The target is an anti-sigma factor antagonist from Anaeromicrobium, possibly a single domain of it.

Target sequence: MSLDISYKNAGEEWIVYLSGEIDIYTANKFKETLHELSNQRIKDIKLECTNLTYMDSTGFGVLIGALKKLKAQNKNIIIENPGTNILKLLKITGLDKVFVIK

Starting minibinder: SEEARELARRFLEDGAAFLEERYPDQEEKGERYRRLRREARAAGGEERRRLMEEAQEIHEELLYAQRPDFIAVLKALGIRLDVSGHFYDNFLP

The two are predicted to dock like this:
Amino acid sequence: MSLDISYKNAGEEWIVYLSGEIDIYTANKFKETLHELSNQRIKDIKLECTNLTYMDSTGFGVLIGALKKLKAQNKNIIIENPGTNILKLLKITGLDKVFVIK
Amino acid sequence: SEEARELARRFLEDGAAFLEERYPDQEEKGERYRRLRREARAAGGEERRRLMEEAQEIHEELLYAQRPDFIAVLKALGIRLDVSGHFYDNFLP
């Protein structure tokens, strides 16, 4: 179980590159990263998911918590290039209606 | 309501523990899911693909049963289910 995260400030949004798996073993790393970005500046967060092979309910919980903070300032989470497995889980939980999916 | 907000708080704090407590009947299936994922990480090629596909199916079954709690949490947080660029948060005060 491993997760590599990098990010950059793209002006109007944070771009977060996710590689690997988000589960109970890596969710804290994911949460701390999103928390740090929001502490620097509240703006849209784009998750680049091309290399993200897995996400479970702990990862979805992290996203919902981050979104709550962003929505207070009318900002969104964009999920870009989710794999078909992750997209299907988002649809099952109803989270596909909550995030911007590209 | 205060109960709904507490439910959401517990879920956000430790979602896995929260769901295990609310869905004890899923314990065996959840353990099988986690085992399949561990085995898939140790495998390669077609075996890995088959194990991940089986794990995905079990994961979908678990989450499908848990869907009402996901919806309840989103509702308690005032998050609307329309992402078409009009996230209007009717967040509770």
């Amino acid at each position: 179980m491993s997760l590599d995260i990098s990010y950059k400030n793209a002006g109007e949004e944070w771009i977060v590159y996710l590689s690997g798996e988000i589960d109970i073993y890596t969710a804290n790393k994911f949460k701390e990263t999103l928390h740090e970005l929001s502490n620097q500046r509240i703006k849209d967060i784009k998750l680049e998911c091309t290399n993200l092979t897995y996400m479970d309910s702990t990862g979805f919980g992290v996203l919902i918590g981050a979104l709550k903070k962003l929505k207070a300032q009318n900002k969104n989470i964009i999920i870009e290039n989710p794999g078909t497995n992750i997209l299907k889980l988002l649809k099952i939980t109803g989270l596909d209606k909550v995030f911007v999916i590209k | 309501s205060e109960e709904a907000r507490e439910l959401a708080r517990r879920f956000l704090e430790d979602g896995a523990a929260f769901l295990e407590e609310r869905y004890p009947d899923q314990e065996e299936k959840g353990e099988r899911y986690r085992r399949l994922r561990r085995e898939a990480r140790a495998a390669g090629g077609e075996e890995r693909r088959r194990l991940m596909e089986e794990a995905q199916e079990i994961h979908e079954e678990l989450l499908y049963a848990q869907r009402p709690d996901f919806i309840a949490v989103l509702k308690a947080l005032g998050i609307r289910l329309d992402v078409s660029g009009h996230f209007y948060d009717n967040f509770l005060p």

All structures and binding outcomes here are computed, and none has been tested by experiment.

## Candidate 1

Q: Would Q56N be worth keeping for predicted binding?

A: No, predicted binding declines, so the starting design remains the parent sequence, the best so far. Gln56, in the binder's fourth helix, lies against target Asn85 and hydrogen-bonds to its backbone. Asparagine keeps the amide but only grazes Tyr54 and Asn85, probably because it is one carbon shorter.

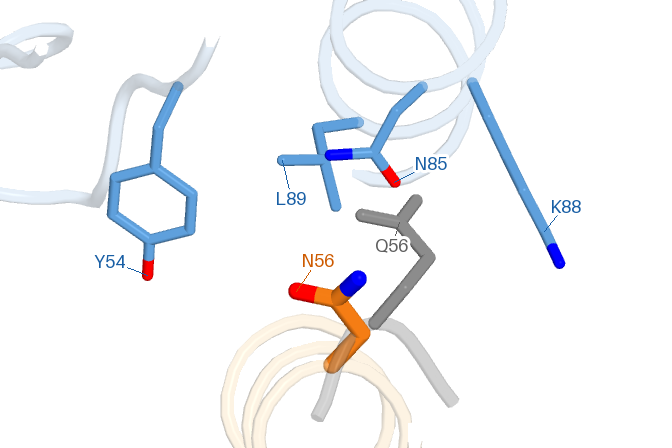
Q56N near target Tyr54, Asn85, Lys88 and Leu89, with the old side chain gray, the new one orange and target residues blue. Here and below, any dashes link polar atoms that lie close in one sampled model; the text follows the consensus of the predictions, so the two can differ.

## Candidate 2

Q: Is predicted binding enhanced by A40Y with L81E?

A: Yes, it is enhanced, and both substitutions enter the parent sequence. In the third helix, Tyr40 brushes target Glu21 and Tyr54, where alanine made no lasting contact. In a loop, Glu81 gives up leucine's faint contacts with target Gly94, Lys97 and Val98, while binder Ile79 gains contact with Lys68. Neither substitution can be credited alone.

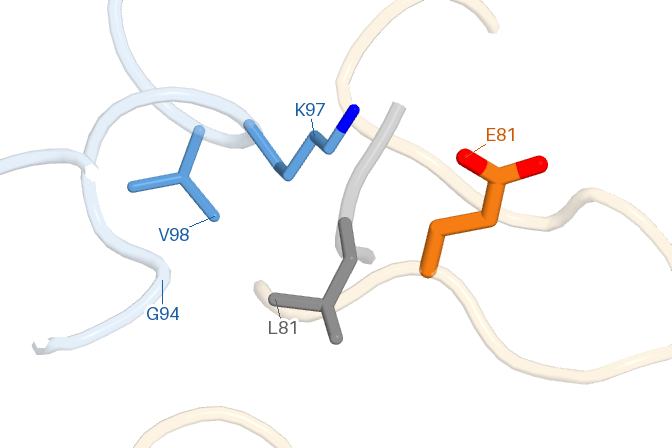
L81E near target Gly94, Lys97 and Val98.

## Candidate 3

Q: Does R48A with F70K reduce predicted affinity?

A: Yes, it falls sharply, with no reliable complex modelled, and the pair is dropped. Both positions are in the fourth helix, where Arg48 only skims target Glu21 but Phe70 nestles against Phe60, Thr93 and Leu95. A charge on that largely nonpolar patch is a plausible cause, though it is not tested separately.

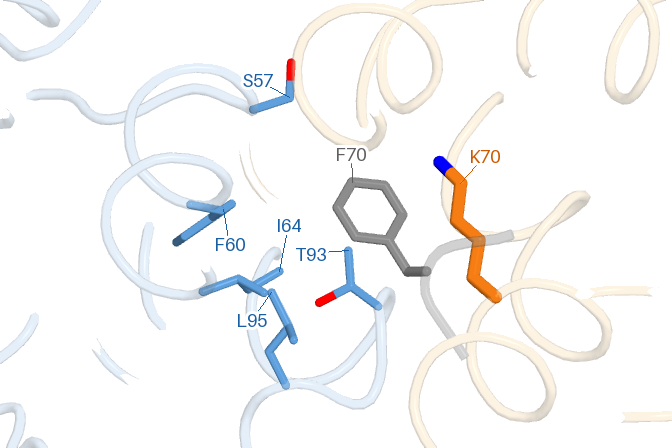
F70K near target Ser57, Phe60, Ile64, Thr93 and Leu95.

## Candidate 4

Q: Is H59L with D69G a predicted improvement over the parent sequence?

A: Yes, and both are carried forward. In the fourth helix, Leu59 meets target Asp56 and Leu89 as histidine did, and may suit the nonpolar Leu89 better. Neither residue at position 69 holds a contact. Binder Tyr33 gains a hydrogen bond to target Asp56, while Arg37 and Arg41 lose salt bridges to Asp23 and Glu21, respectively. The two substitutions' effects cannot be separated.

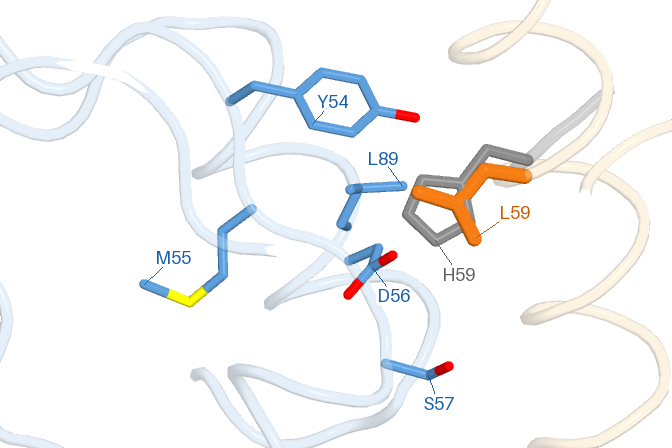
H59L near target Tyr54, Met55, Asp56, Ser57 and Leu89.

## Candidate 5

Q: Is Y40I with M52N predicted to bind less well than the parent sequence?

A: No, comparable binding is predicted, and the parent sequence stands. Ile40 loses tyrosine's hydrogen bond to target Asp23 and its contact with Tyr54. In the fourth helix, Asn52 trades methionine's packing against Glu21 and Tyr54 for a hydrogen bond to Glu21. Binder Arg37 shifts its salt bridging from Asp56 to Glu21 and Asp23, which may compensate.

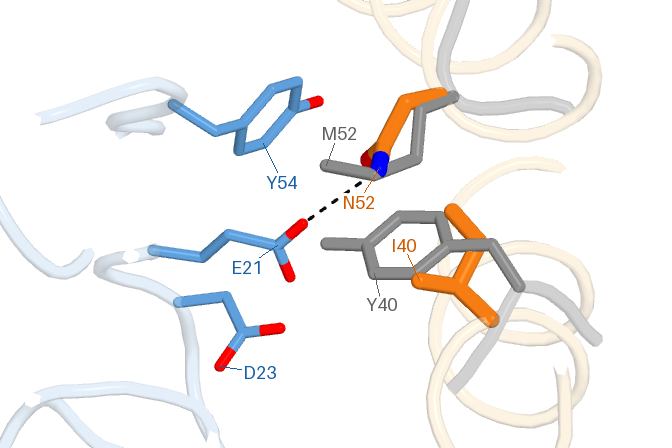
M52N and Y40I near target Glu21, Asp23 and Tyr54.

## Candidate 6

Q: If Y64E were adopted, would predicted binding benefit?

A: Not especially; it barely changes, and Tyr64 stays. Glutamate at this fourth-helix position still rests against target Ile92, and binder Arg41 gains a salt bridge to Asp23. The aromatic ring appears dispensable here.

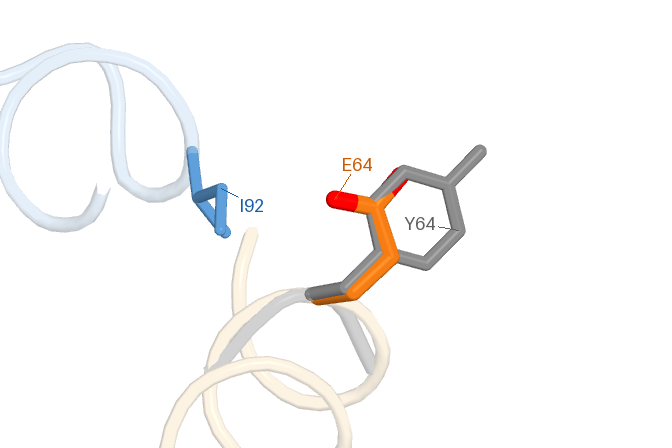
Y64E beside target Ile92.

## Candidate 7

Q: Does R67M enhance modelled binding?

A: No, it diminishes it, so Arg67 is retained. This fourth-helix arginine touches target Ile92 and Thr93 and hydrogen-bonds to the Ile92 backbone. Methionine keeps only the Thr93 contact, and its inability to donate that bond likely explains the decline.

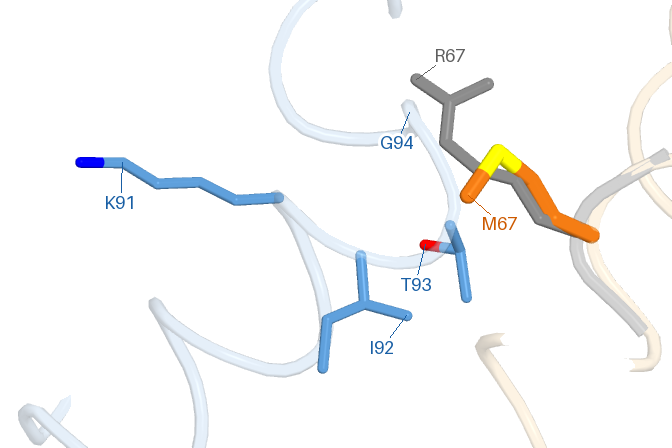
R67M near target Lys91, Ile92, Thr93 and Gly94.

## Candidate 8

Q: Does F11M with A16T lower the computed affinity?

A: Yes, it seems to decrease, and neither is kept. Phe11, in the first helix, covers target Gly61 and Ile64, whereas methionine only brushes Ser57 and Gly61. In the second helix, Thr16 turns alanine's light contacts with target Ser57 and Thr58 into hydrogen bonds. These apparently fail to offset the lost packing.

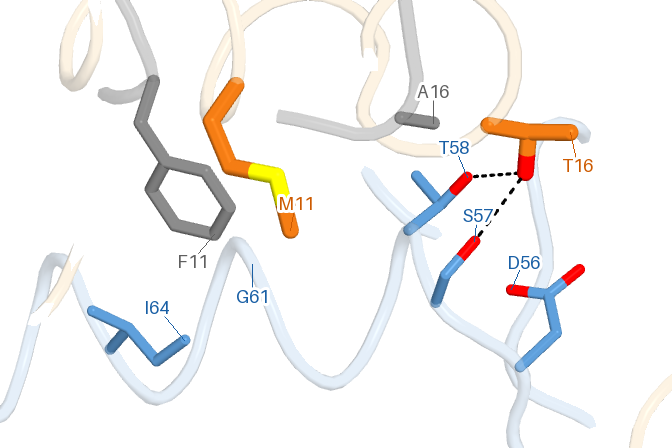
A16T and F11M near target Asp56, Ser57, Thr58, Gly61 and Ile64.

## Candidate 9

Q: Is R37S predicted to improve on the parent sequence?

A: Yes, and Ser37 is adopted. From the third helix, Arg37 lies along target Asp23, Ile24 and Tyr25 and forms a salt bridge with Asp56, while serine merely grazes Tyr25. These local losses do not explain the gain, which may arise elsewhere. Binder Arg67 adds a hydrogen bond to the Lys91 backbone, Asp82 meets Lys97, and Val83 forms a backbone-to-backbone hydrogen bond with Lys97.

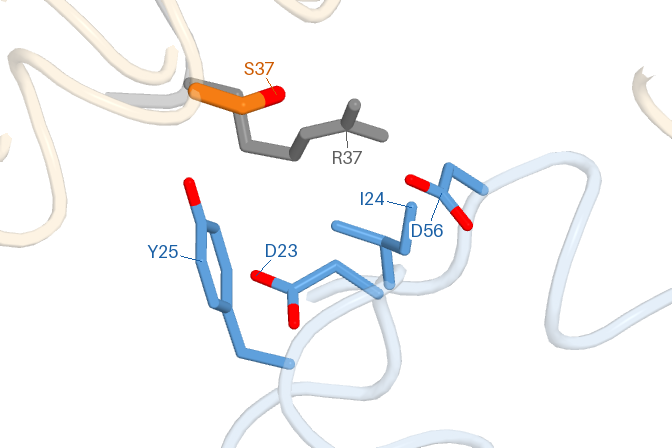
R37S near target Asp23, Ile24, Tyr25 and Asp56.

## Candidate 10

Q: Is R48V with Y64F expected to bind less well than the parent sequence?

A: Yes, it is predicted to bind far less well, and the pair is discarded. No dependable binding arrangement emerges. Valine cannot make the salt bridge that binder Arg48 now forms with target Glu21, while Phe64 removes only a hydroxyl from the ring beside Ile92. Since position 64 tolerated glutamate earlier, R48V is the likelier cause, though this is unproven.

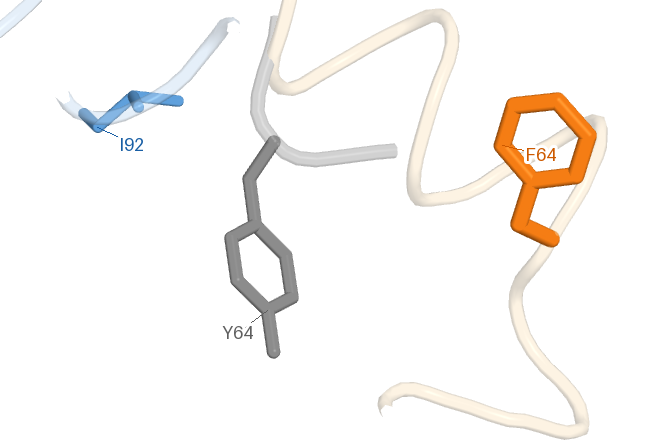
Y64F laid onto the parent's pose, beside target Ile92.

## Candidate 11

Q: Would R41Y be worth adopting for predicted binding?

A: Not especially; the prediction hardly moves, and Arg41 stays. Either side chain leans from the third helix onto target Tyr25, suggesting that this contact needs no charge. Elsewhere, binder Tyr88 replaces Phe91 against target Lys97.

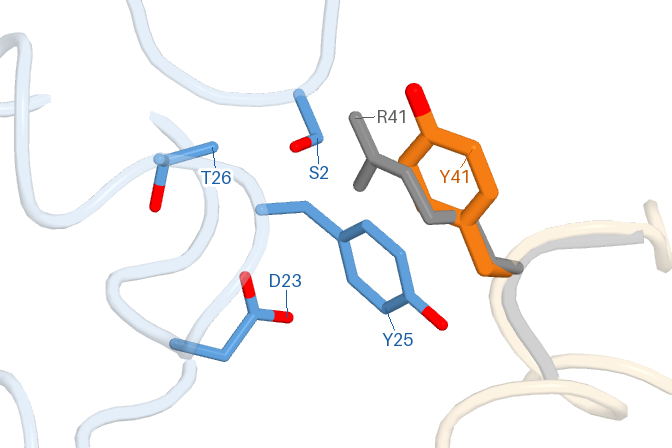
R41Y near target Ser2, Asp23, Tyr25 and Thr26.

## Candidate 12

Q: Is computed binding enhanced by F11V?

A: No, it is greatly diminished, and Phe11 remains. Valine loses the contacts with target Gly61 and Ile64 and makes no lasting new ones. Glycine leaves an open patch on a helix, which a broad ring can probably cover better than a short, branched side chain.

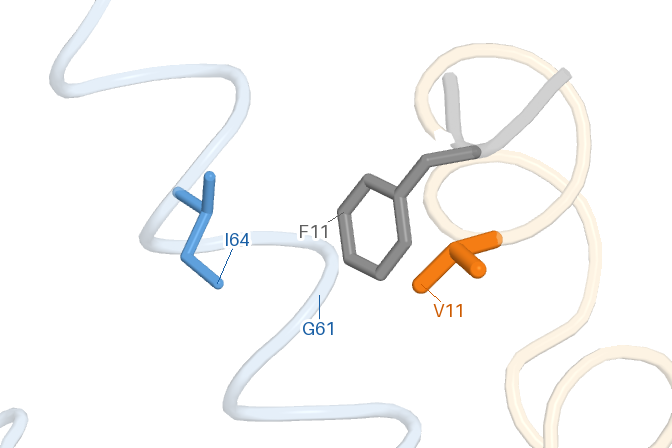
F11V near target Gly61 and Ile64.

## Candidate 13

Q: Does M52R with L63A reduce modelled affinity?

A: Yes, it seems to drop, so the parent sequence is unchanged. Arg52 keeps methionine's contact with target Tyr54 but loses Glu21. In the fourth helix, Leu63 fits against target Phe60, Leu89 and Thr93, whereas alanine meets only Ile92. Binder Val83 also loses its backbone bond to Lys97. An underfilled nonpolar patch is a reasonable suspect, but L63A is not tried alone.

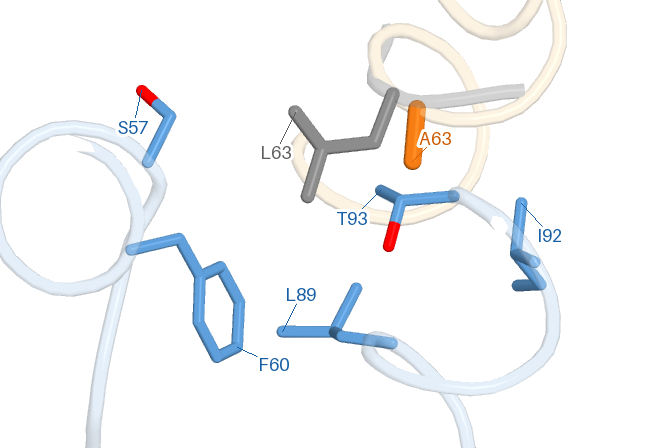
L63A near target Ser57, Phe60, Leu89, Ile92 and Thr93.

## Candidate 14

Q: Is S37D with Q56Y an improvement in predicted binding?

A: No, it is a large step backward, yielding no trustworthy complex, and both are rejected. Asp37 replaces a serine that skims target Tyr25, adding negative charge near an acidic region. Tyr56 replaces the amide bonded to the target's Asn85 backbone with a bulky ring. Either could contribute.

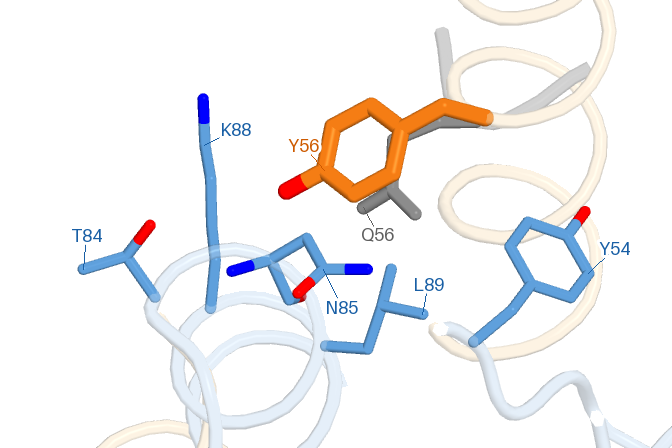
Q56Y laid onto the parent's pose, near target Tyr54, Thr84, Asn85, Lys88 and Leu89.

## Candidate 15

Q: Is the Q56R variant predicted to bind less well than the parent sequence?

A: Yes, its predicted binding is much weaker, with no convincing placement on the target, so Gln56 stays. Glutamine fits against target Asn85 and Leu89 while bonding to the Asn85 backbone. Arginine can also donate hydrogen bonds, but its length, or its charge near target Lys88, may not fit.

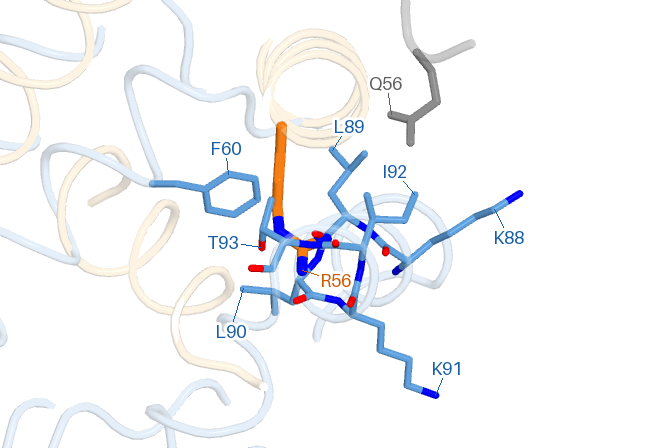
Q56R laid onto the parent's pose, near target Phe60, Lys88, Leu89, Ile92 and Thr93.

## Candidate 16

Q: Would R38E with L77W be worth keeping for modelled binding?

A: No, modelled binding declines steeply, and both are set aside. Position 38, in the third helix, brushes target Tyr25 either way. In the fourth helix, Trp77 extends leucine's Lys68 contact to Ile64 and Gly65, but binder Phe11 loses Ile64 and Leu74 loses Leu95. The large ring may crowd its neighbors, though the charge reversal could also matter.

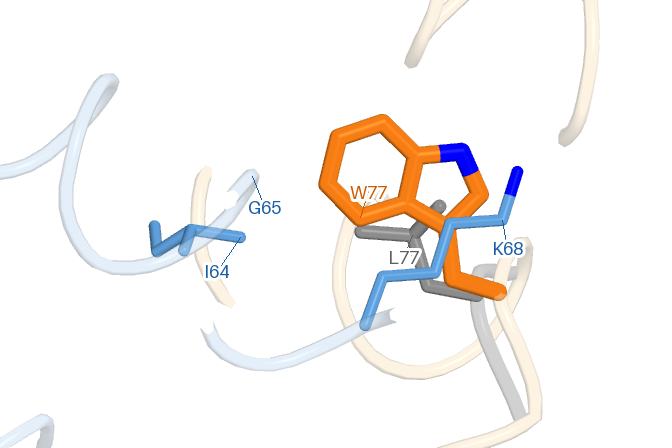
L77W near target Ile64, Gly65 and Lys68.

## Candidate 17

Q: Is predicted binding enhanced by F11I with G30A?

A: No, it is severely diminished, no reliable complex forms in the prediction, and neither is kept. Ile11 removes the ring covering target Gly61 and Ile64, consistent with the declines seen with methionine and valine. Gly30, in the third helix, has no persistent target contact, though an added methyl could disturb the binder itself.

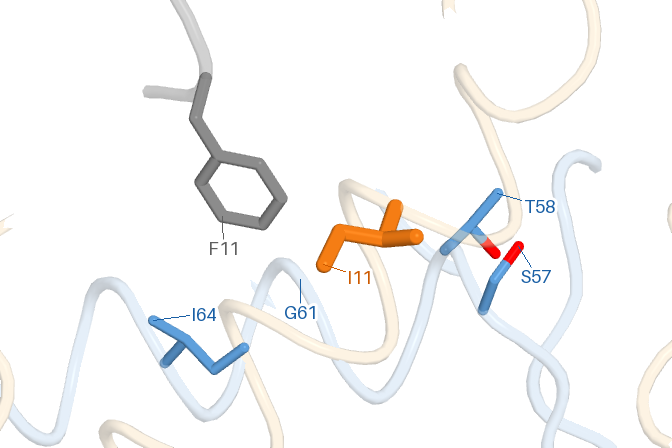
F11I laid onto the parent's pose, near target Ser57, Thr58, Gly61 and Ile64.

## Candidate 18

Q: Does Q56I with F91D reduce predicted affinity?

A: Yes, it seems to plunge, leaving no credible bound structure, and the parent sequence stands. Isoleucine's side chain cannot hydrogen-bond to the target's Asn85 backbone, and Asp91 removes a loop ring that rests on target Lys97. Their shares are unknown, but every replacement of Gln56 has accompanied a decline.

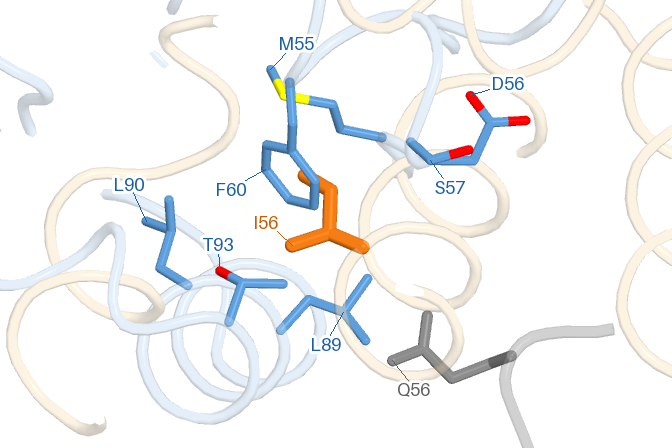
Q56I laid onto the parent's pose, near target Met55, Asp56, Ser57, Phe60 and Leu89.

## What the target wants

The best design is candidate 9, which carries R37S, A40Y, H59L, D69G and L81E. It is predicted to bind far better than the starting design, with a confidently modelled interface.

Final sequence: SEEARELARRFLEDGAAFLEERYPDQEEKGERYRRLSREYRAAGGEERRRLMEEAQEILEELLYAQRPGFIAVLKALGIREDVSGHFYDNFLP

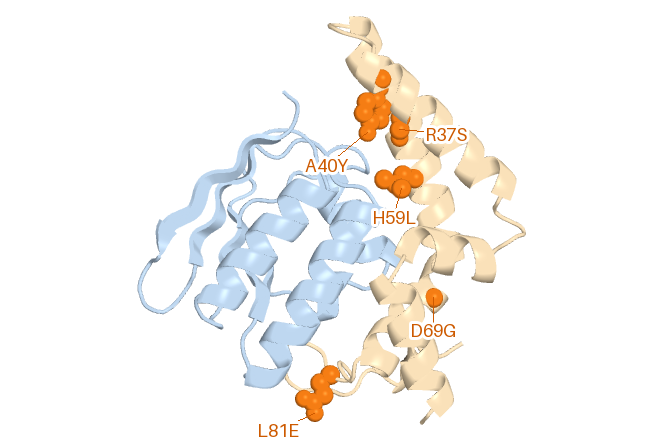
The final complex, with the target pale blue, the binder pale orange and side chains that differ from the start as orange spheres.

The predictions favor a nonpolar center: binder Phe11 over target Gly61 and Ile64, with Leu59, Leu63, Phe70 and Leu74 along the surface formed by Phe60, Ile64, Leu89, Thr93 and Leu95. Around it, they favor hydrogen bonds to the target's backbone, from Gln56 to Asn85, Arg67 to Lys91 and Ile92, and the Val83 backbone to Lys97. Substitutions tried alone give the firmest support to Phe11, Gln56 and Arg67.

At the edges, the predictions prefer serine to arginine at binder position 37 and, less certainly, favor keeping Arg48 opposite target Glu21. Position 41 accepts tyrosine and position 64 accepts glutamate.

They argue against smaller side chains at binder position 11, replacing Gln56, and removing the hydrogen-bond donor at 67. On evidence from paired substitutions only, they also discourage shrinking Leu63, placing a charge at 70 and enlarging Leu77.